The target is an HTH merR-type domain-containing protein from an Acidobacteriota bacterium.

Target sequence, possibly a single domain: MKKTYSTKRAAVKMGVSFRTLNRWLALGLIRPSMAIPIEGGRTLWRWTDADIAKGRKVKGAQKPGPKPRPKKYSKSS

Starting minibinder: MKKLSKKYKKRLIKEYGLNADELSEMIKQNIEDGELDFSESELERLGSEAEYNPLAYLLYKEYKKFLKKQ

A model of the two together, with the target as the first chain:
Amino acid sequence: MKKTYSTKRAAVKMGVSFRTLNRWLALGLIRPSMAIPIEGGRTLWRWTDADIAKGRKVKGAQKPGPKPRPKKYSKSS
Amino acid sequence: MKKLSKKYKKRLIKEYGLNADELSEMIKQNIEDGELDFSESELERLGSEAEYNPLAYLLYKEYKKFLKKQ
């Protein structure tokens, strides 16, 4: 069937950190397409290539907030 | 060790849309990447259920393989 990936590997393929992808999951910005219920109420989460493409779109749509102005007079060093 | 029966392979496809090889690779990868683990009691439960539940069989098999590599 289609190739799928762990969350860690999906994050690499999207070009984001594992922490970022987990944050997007928690915020509901993206979800893996495959959810396989397993023993003990646990879920096996798998990401497809289509999910990775969506993640790259999310990454591209995530504009940094307004840039903080660089501090002109931060301490020497 | 023991291969999953043809009957159970068909149930995996019917229930999940995936053959046993695909599921095994997915499970292996999630375990290796630290995204799925089992306590000793959970693993014992999986081993007992493996005769009746094809997904439990694959989980048990792949986690036992992972533990041998540690």

All structures and binding effects described here are computed predictions, and none has been measured.

The first step is Leu23→Glu in the binder's second helix, where the leucine only grazes target Ile36. The variant ranks far lower than the start, which remains the working design. It cannot be placed on the target with confidence. Perhaps a charge is poorly tolerated in this greasy spot, or the binder needs the leucine for its own fold.

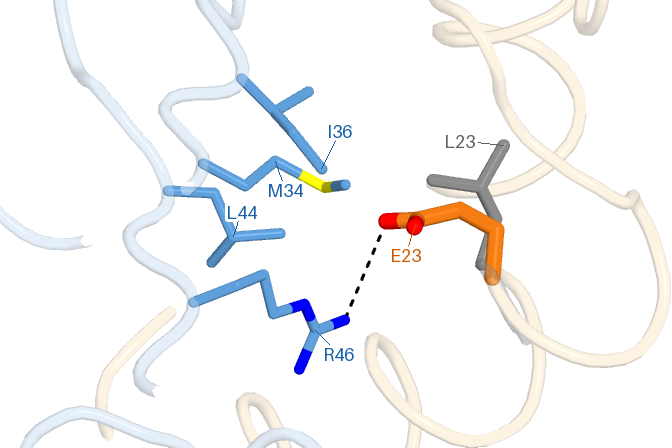
Leu23→Glu near target Met34, Ile36, Leu44 and Arg46, with the old side chain gray, the new one orange and target residues blue. In every panel, a dashed line is a polar contact in that particular model; the description keeps to bonds found in a majority of the models.

Next, Leu23→Gln replaces the same leucine, alongside Glu35→Leu. Binder Glu35 sits in a loop against target Ser6, Thr7, Lys8 and Phe18, hydrogen bonding to the backbone of Thr7 and Lys8. The result is a large predicted loss, and both mutations are dropped. Again, no reliable binding arrangement emerges. Leucine cannot make the glutamate's hydrogen bonds, but a polar residue at position 23 could also be responsible.

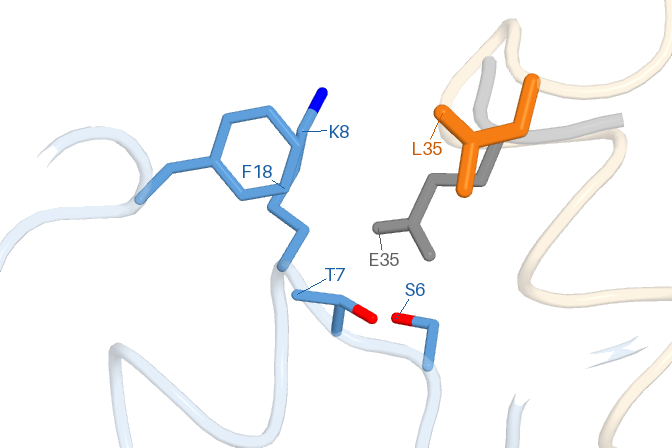
Glu35→Leu, laid onto the earlier pose, beside target Ser6, Thr7, Lys8 and Phe18.

Glu35→Asp shortens that same backbone-binding side chain by one carbon. It ranks higher and enters the working design. The aspartate gives up packing against target Lys8, but keeps the backbone hydrogen bonds and adds one to Thr7, while binder Asn30 now touches target Ser6. The shorter acid probably fits more neatly at the start of this target helix, where backbone NH groups welcome a negative charge.

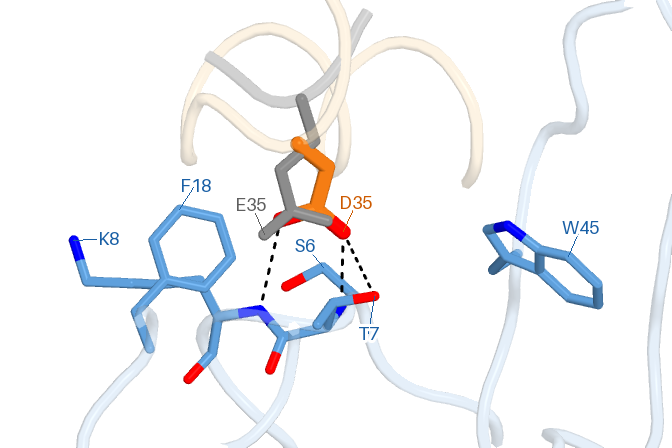
Glu35→Asp with target Ser6, Thr7, Lys8, Phe18 and Trp45.

Ile27→Leu and Gln29→Glu come together in the second helix. Ile27 rests on target Leu44, while Gln29 lies against target Ser6 and Arg9 and hydrogen bonds to the Ser6 backbone and Arg46. The pair scores below the working design and is set aside. Leu27 still meets Leu44, and Glu29 forms salt bridges with both arginines, though it stops packing against Ser6. These contacts do not clearly explain the drop.

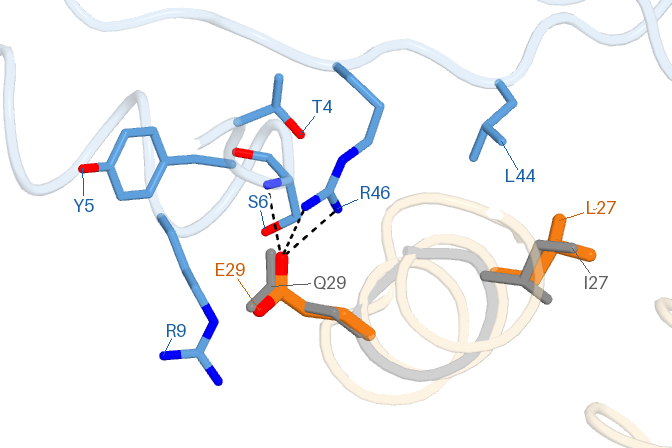
Gln29→Glu and Ile27→Leu near target Ser6, Arg9, Leu44 and Arg46.

Gln29→Leu swaps the amide that bonds to target Ser6 and Arg46 for a hydrocarbon. This is predicted to be harmful, so the glutamine stays. The leucine merely brushes Arg46, and the missing hydrogen bonds are the likely cost.

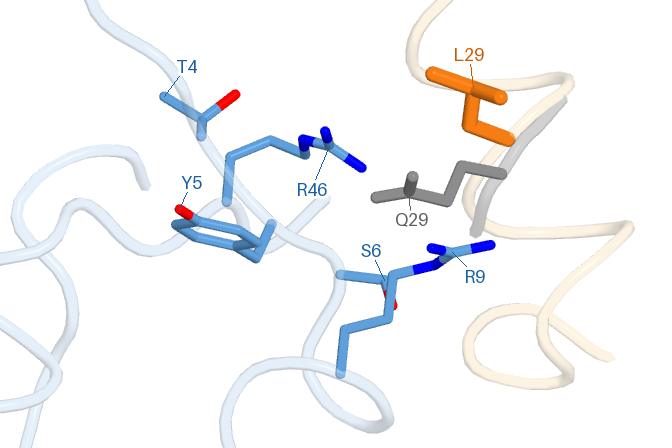
Gln29→Leu beside target Ser6, Arg9 and Arg46.

In the binder's third helix, Glu49→Arg reverses a negative charge that sits close to another, target Glu39. The variant ranks lower and is not kept. Arg49 lies against Glu39 and forms a salt bridge with it, so the visible contacts look favorable and leave the loss unexplained.

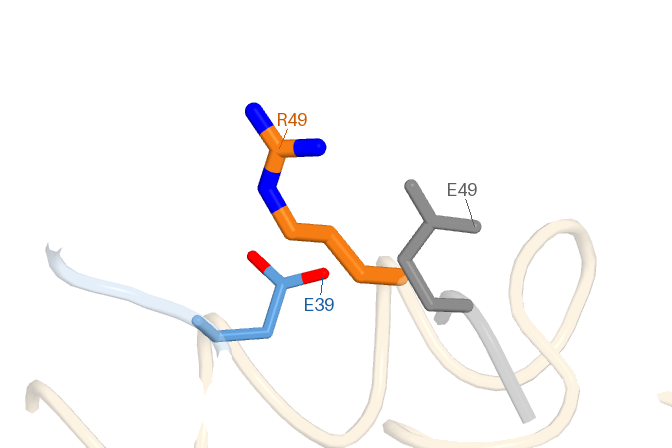
Glu49→Arg next to target Glu39.

Gln29→Glu now comes alone, at the position touching target Ser6, Arg9 and Arg46. It is predicted to be harmless, scoring about level, and the working design is unchanged. Glu29 keeps the Ser6 contacts and makes salt bridges to both arginines. Their benefit may be offset by the cost of drawing a charge out of water.

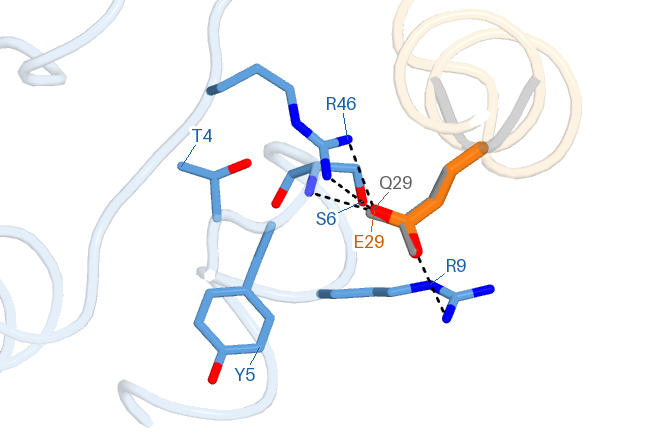
Gln29→Glu among target Ser6, Arg9 and Arg46.

The next step combines Tyr8→Gln, Gln29→Glu and Glu49→Arg. Tyr8, in the binder's first helix, has no lasting contact with the target; Gln29 meets target Ser6, Arg9 and Arg46, and Glu49 faces target Glu39. Together they bring a predicted gain, and all three are carried forward. Glu29 bridges the arginines, Arg49 rests on Glu39, and Gln8 has no steady partner. Since neither charge mutation helps alone, the gain may come from position 8 or from the combination.

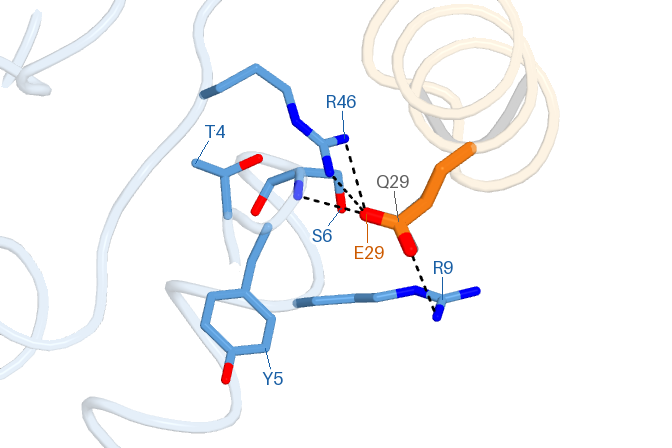
Gln29→Glu in the triple mutant, with target Ser6, Arg9 and Arg46.

Ile27→Leu returns, paired with Phe66→Trp. Ile27 touches target Leu44, whereas Phe66, in the binder's fourth helix, makes no consistent target contact. This variant scores above the working design and replaces it. Leu27 stays on Leu44, Trp66 finds no regular partner, and some packing elsewhere against target Met1 and Leu44 disappears. The contacts offer no clear reason for the gain, and neither mutation can be credited separately.

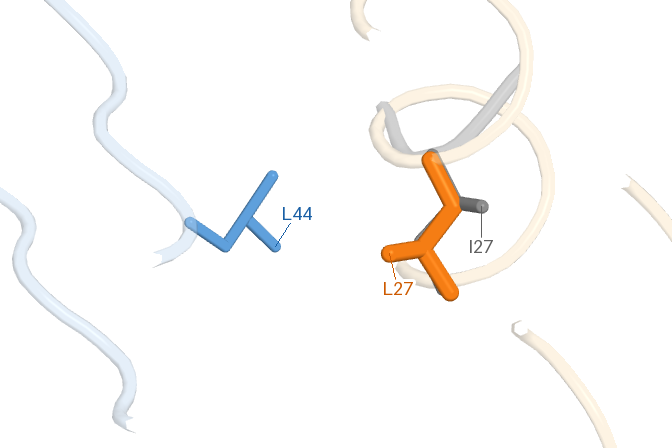
Ile27→Leu against target Leu44.

Met26→Leu, Asn30→Asp and Phe38→Leu follow. In the second helix, Met26 lies on target Met34 and Arg46, while Asn30 touches target Ser6 and Leu44 and hydrogen bonds to Arg46 and the Trp45 backbone. Phe38, in a binder loop, leans on target Arg42. The predicted loss is large, and none is retained. Asp30 gains a salt bridge to Arg46 but loses Ser6 and the Trp45 bond, plausibly because aspartate lacks the amide's hydrogen bond donor. Leu26 also leaves Met34 and Leu38 scarcely reaches Arg42, so the blame may be shared.

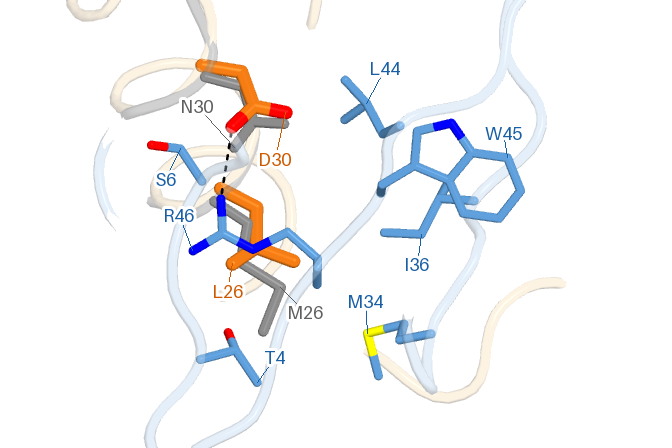
Asn30→Asp and Met26→Leu with target Ser6, Met34, Leu44, Trp45 and Arg46.

Another step makes Glu29→Phe, Arg49→Leu and Leu55→Ile. In the working design, Glu29 bonds to target Ser6, Arg9 and Arg46, Arg49 has a salt bridge to target Glu39, and fourth-helix Leu55 touches target Ile38. The trio ranks far lower and is discarded. Ile55 and Leu49 still touch their partners, but Phe29 only skims Arg46. Losing the polar bonds at positions 29 and 49 is a likely cause.

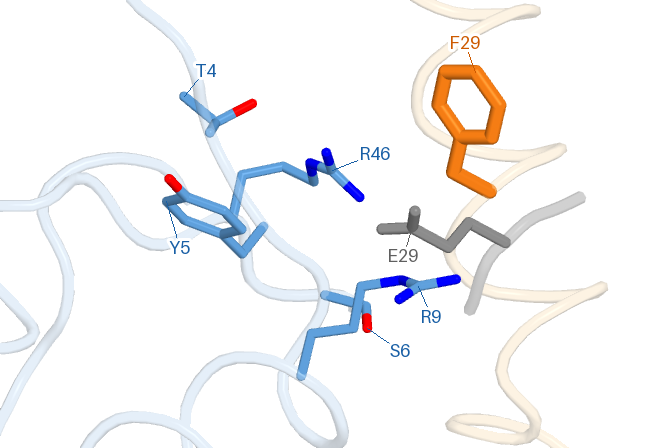
Glu29→Phe near target Ser6, Arg9 and Arg46.

Asn30→Trp, Phe38→Trp and Leu55→Ile alter the amide bonded to target Trp45 and Arg46, along with the side chains resting on target Arg42 and Ile38. They score far below the working design, which stands. Trp38 and Ile55 keep their partners, but Trp30 lies across target Ile38, Arg42 and Leu44 without the asparagine's hydrogen bonds. Binder Glu29 also loses its bond to target Ser6, suggesting that the bulky ring disturbs its neighbors.

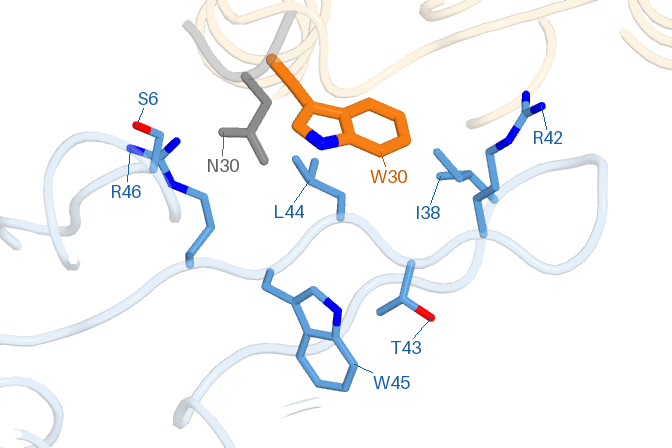
Asn30→Trp with target Ile38, Arg42, Leu44, Trp45 and Arg46.

Glu29→Trp and Asn30→Ile replace the polar pair around target Ser6 and Arg46, while Leu36→Gln changes a loop residue lying on target Ile38. The set is predicted to be very harmful and goes no further. Trp29 turns to target Met1, Lys2 and Lys3, Ile30 sits against Leu44 and Arg46, and Gln36 hydrogen bonds to Arg42. Binder Asp33 loses its bond to Ser6 as well. The new contacts apparently cannot replace the polar network.

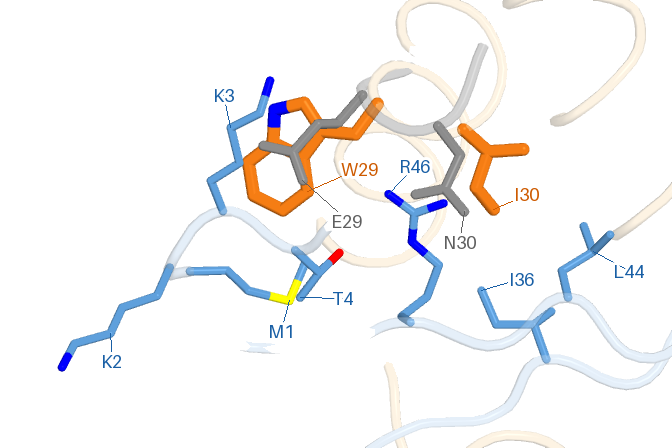
Glu29→Trp and Asn30→Ile, with the old binder laid onto the new pose, near target Met1, Lys2, Lys3, Leu44 and Arg46.

Asn30→Leu changes only the residue that hydrogen bonds to target Trp45 and Arg46. A large predicted loss follows, and the asparagine is kept. The model finds no dependable placement for this binder. Because leucine is close to asparagine in size and shape, the result points to the amide's hydrogen bonding as the important feature.

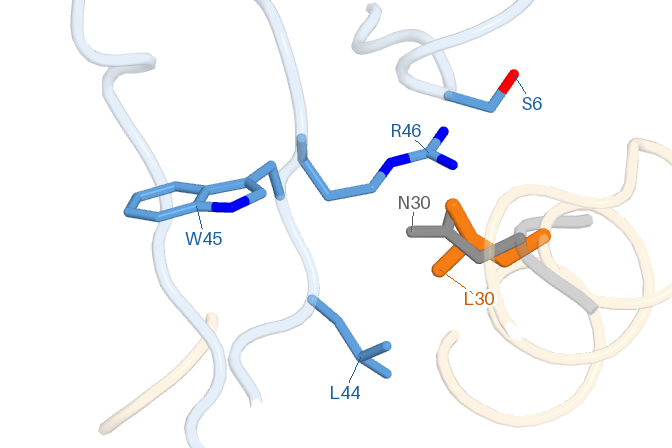
Asn30→Leu beside target Ser6, Leu44, Trp45 and Arg46.

Met26→Asp, Asp33→Gln and Asp37→Tyr are made together. Met26 covers target Met34 and Arg46. Asp33, on the same helix, touches target Lys8, hydrogen bonds to Ser6 and pairs with Arg9, and loop residue Asp37 bonds through its backbone to target Arg42. The variant ranks far lower and is dropped. The binder shifts: Asp26 forms a salt bridge with Arg46, Gln33 moves to target Phe18, and Tyr37 has no stable contact. Removing several anchors at once probably unseats it.

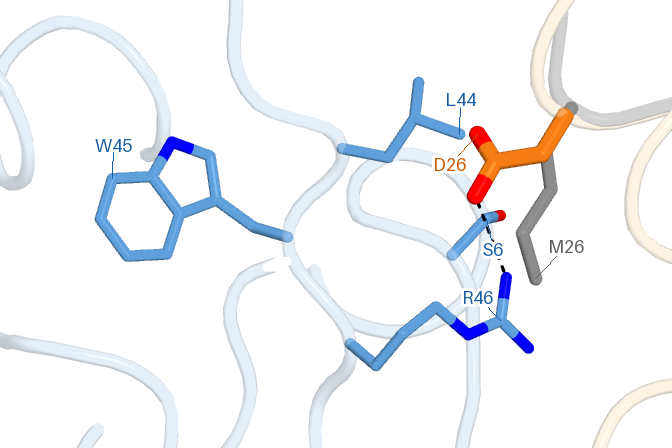
Met26→Asp, with the old binder laid onto the new pose, near target Ser6, Leu44, Trp45 and Arg46.

Glu29→Tyr, Asn30→Asp and Phe38→Tyr change the acid paired with target Arg9 and Arg46, the amide bonded to target Trp45 and Arg46, and the ring on target Arg42. This combination scores far below the working design and is not adopted. There is no trustworthy complex to inspect, though the loss fits the earlier ones involving an aromatic at position 29 or a replacement for Asn30.

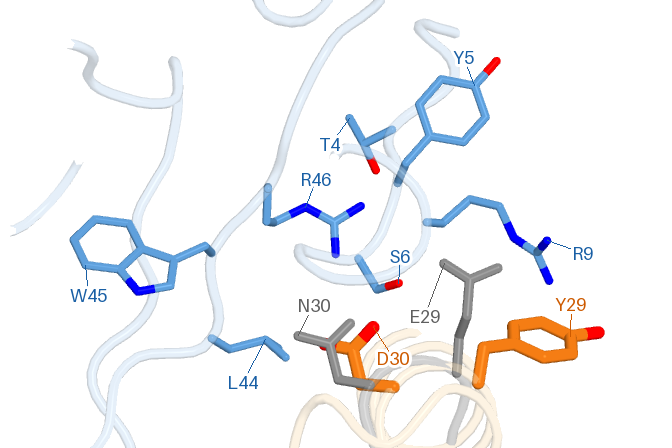
Asn30→Asp and Glu29→Tyr among target Ser6, Arg9, Trp45 and Arg46.

The best design overall carries Tyr8→Gln, Ile27→Leu, Gln29→Glu, Glu35→Asp, Glu49→Arg and Phe66→Trp. It ranks far higher than the start, and its interface is predicted with confidence.

Final sequence: MKKLSKKQKKRLIKEYGLNADELSEMLKENIEDGDLDFSESELERLGSRAEYNPLAYLLYKEYKKWLKKQ

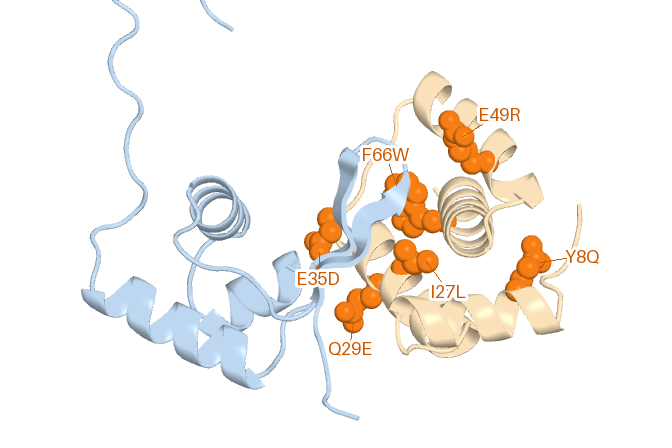
The final complex, with the target pale blue, the binder pale orange and side chains that differ from the start as orange spheres.

Against this target, the predictions favor a polar network around its Ser6, Arg9 and Arg46. On the binder, that means asparagine at position 30, glutamate or glutamine at 29, and a short acid at 35 to meet the backbone of target Thr7 and Lys8. Glu35→Asp is the only mutation predicted to help on its own. Binder Asp33 joins this network, though it is never changed in isolation.

Around that center, the favored design keeps hydrophobic side chains on the target's strands: Leu18 and Met26 on target Met34, Tyr16 on Ile36, Leu27 on Leu44, and Leu36, Leu55 and Leu59 on Ile38. The predictions disfavor hydrophobic or aromatic residues at binder positions 29 and 30, a negative charge in place of Leu23, and possibly aspartate at 30. They also give little reason to add a salt bridge for its own sake, since Glu29 and Arg49 accompany a predicted gain only as part of a combination.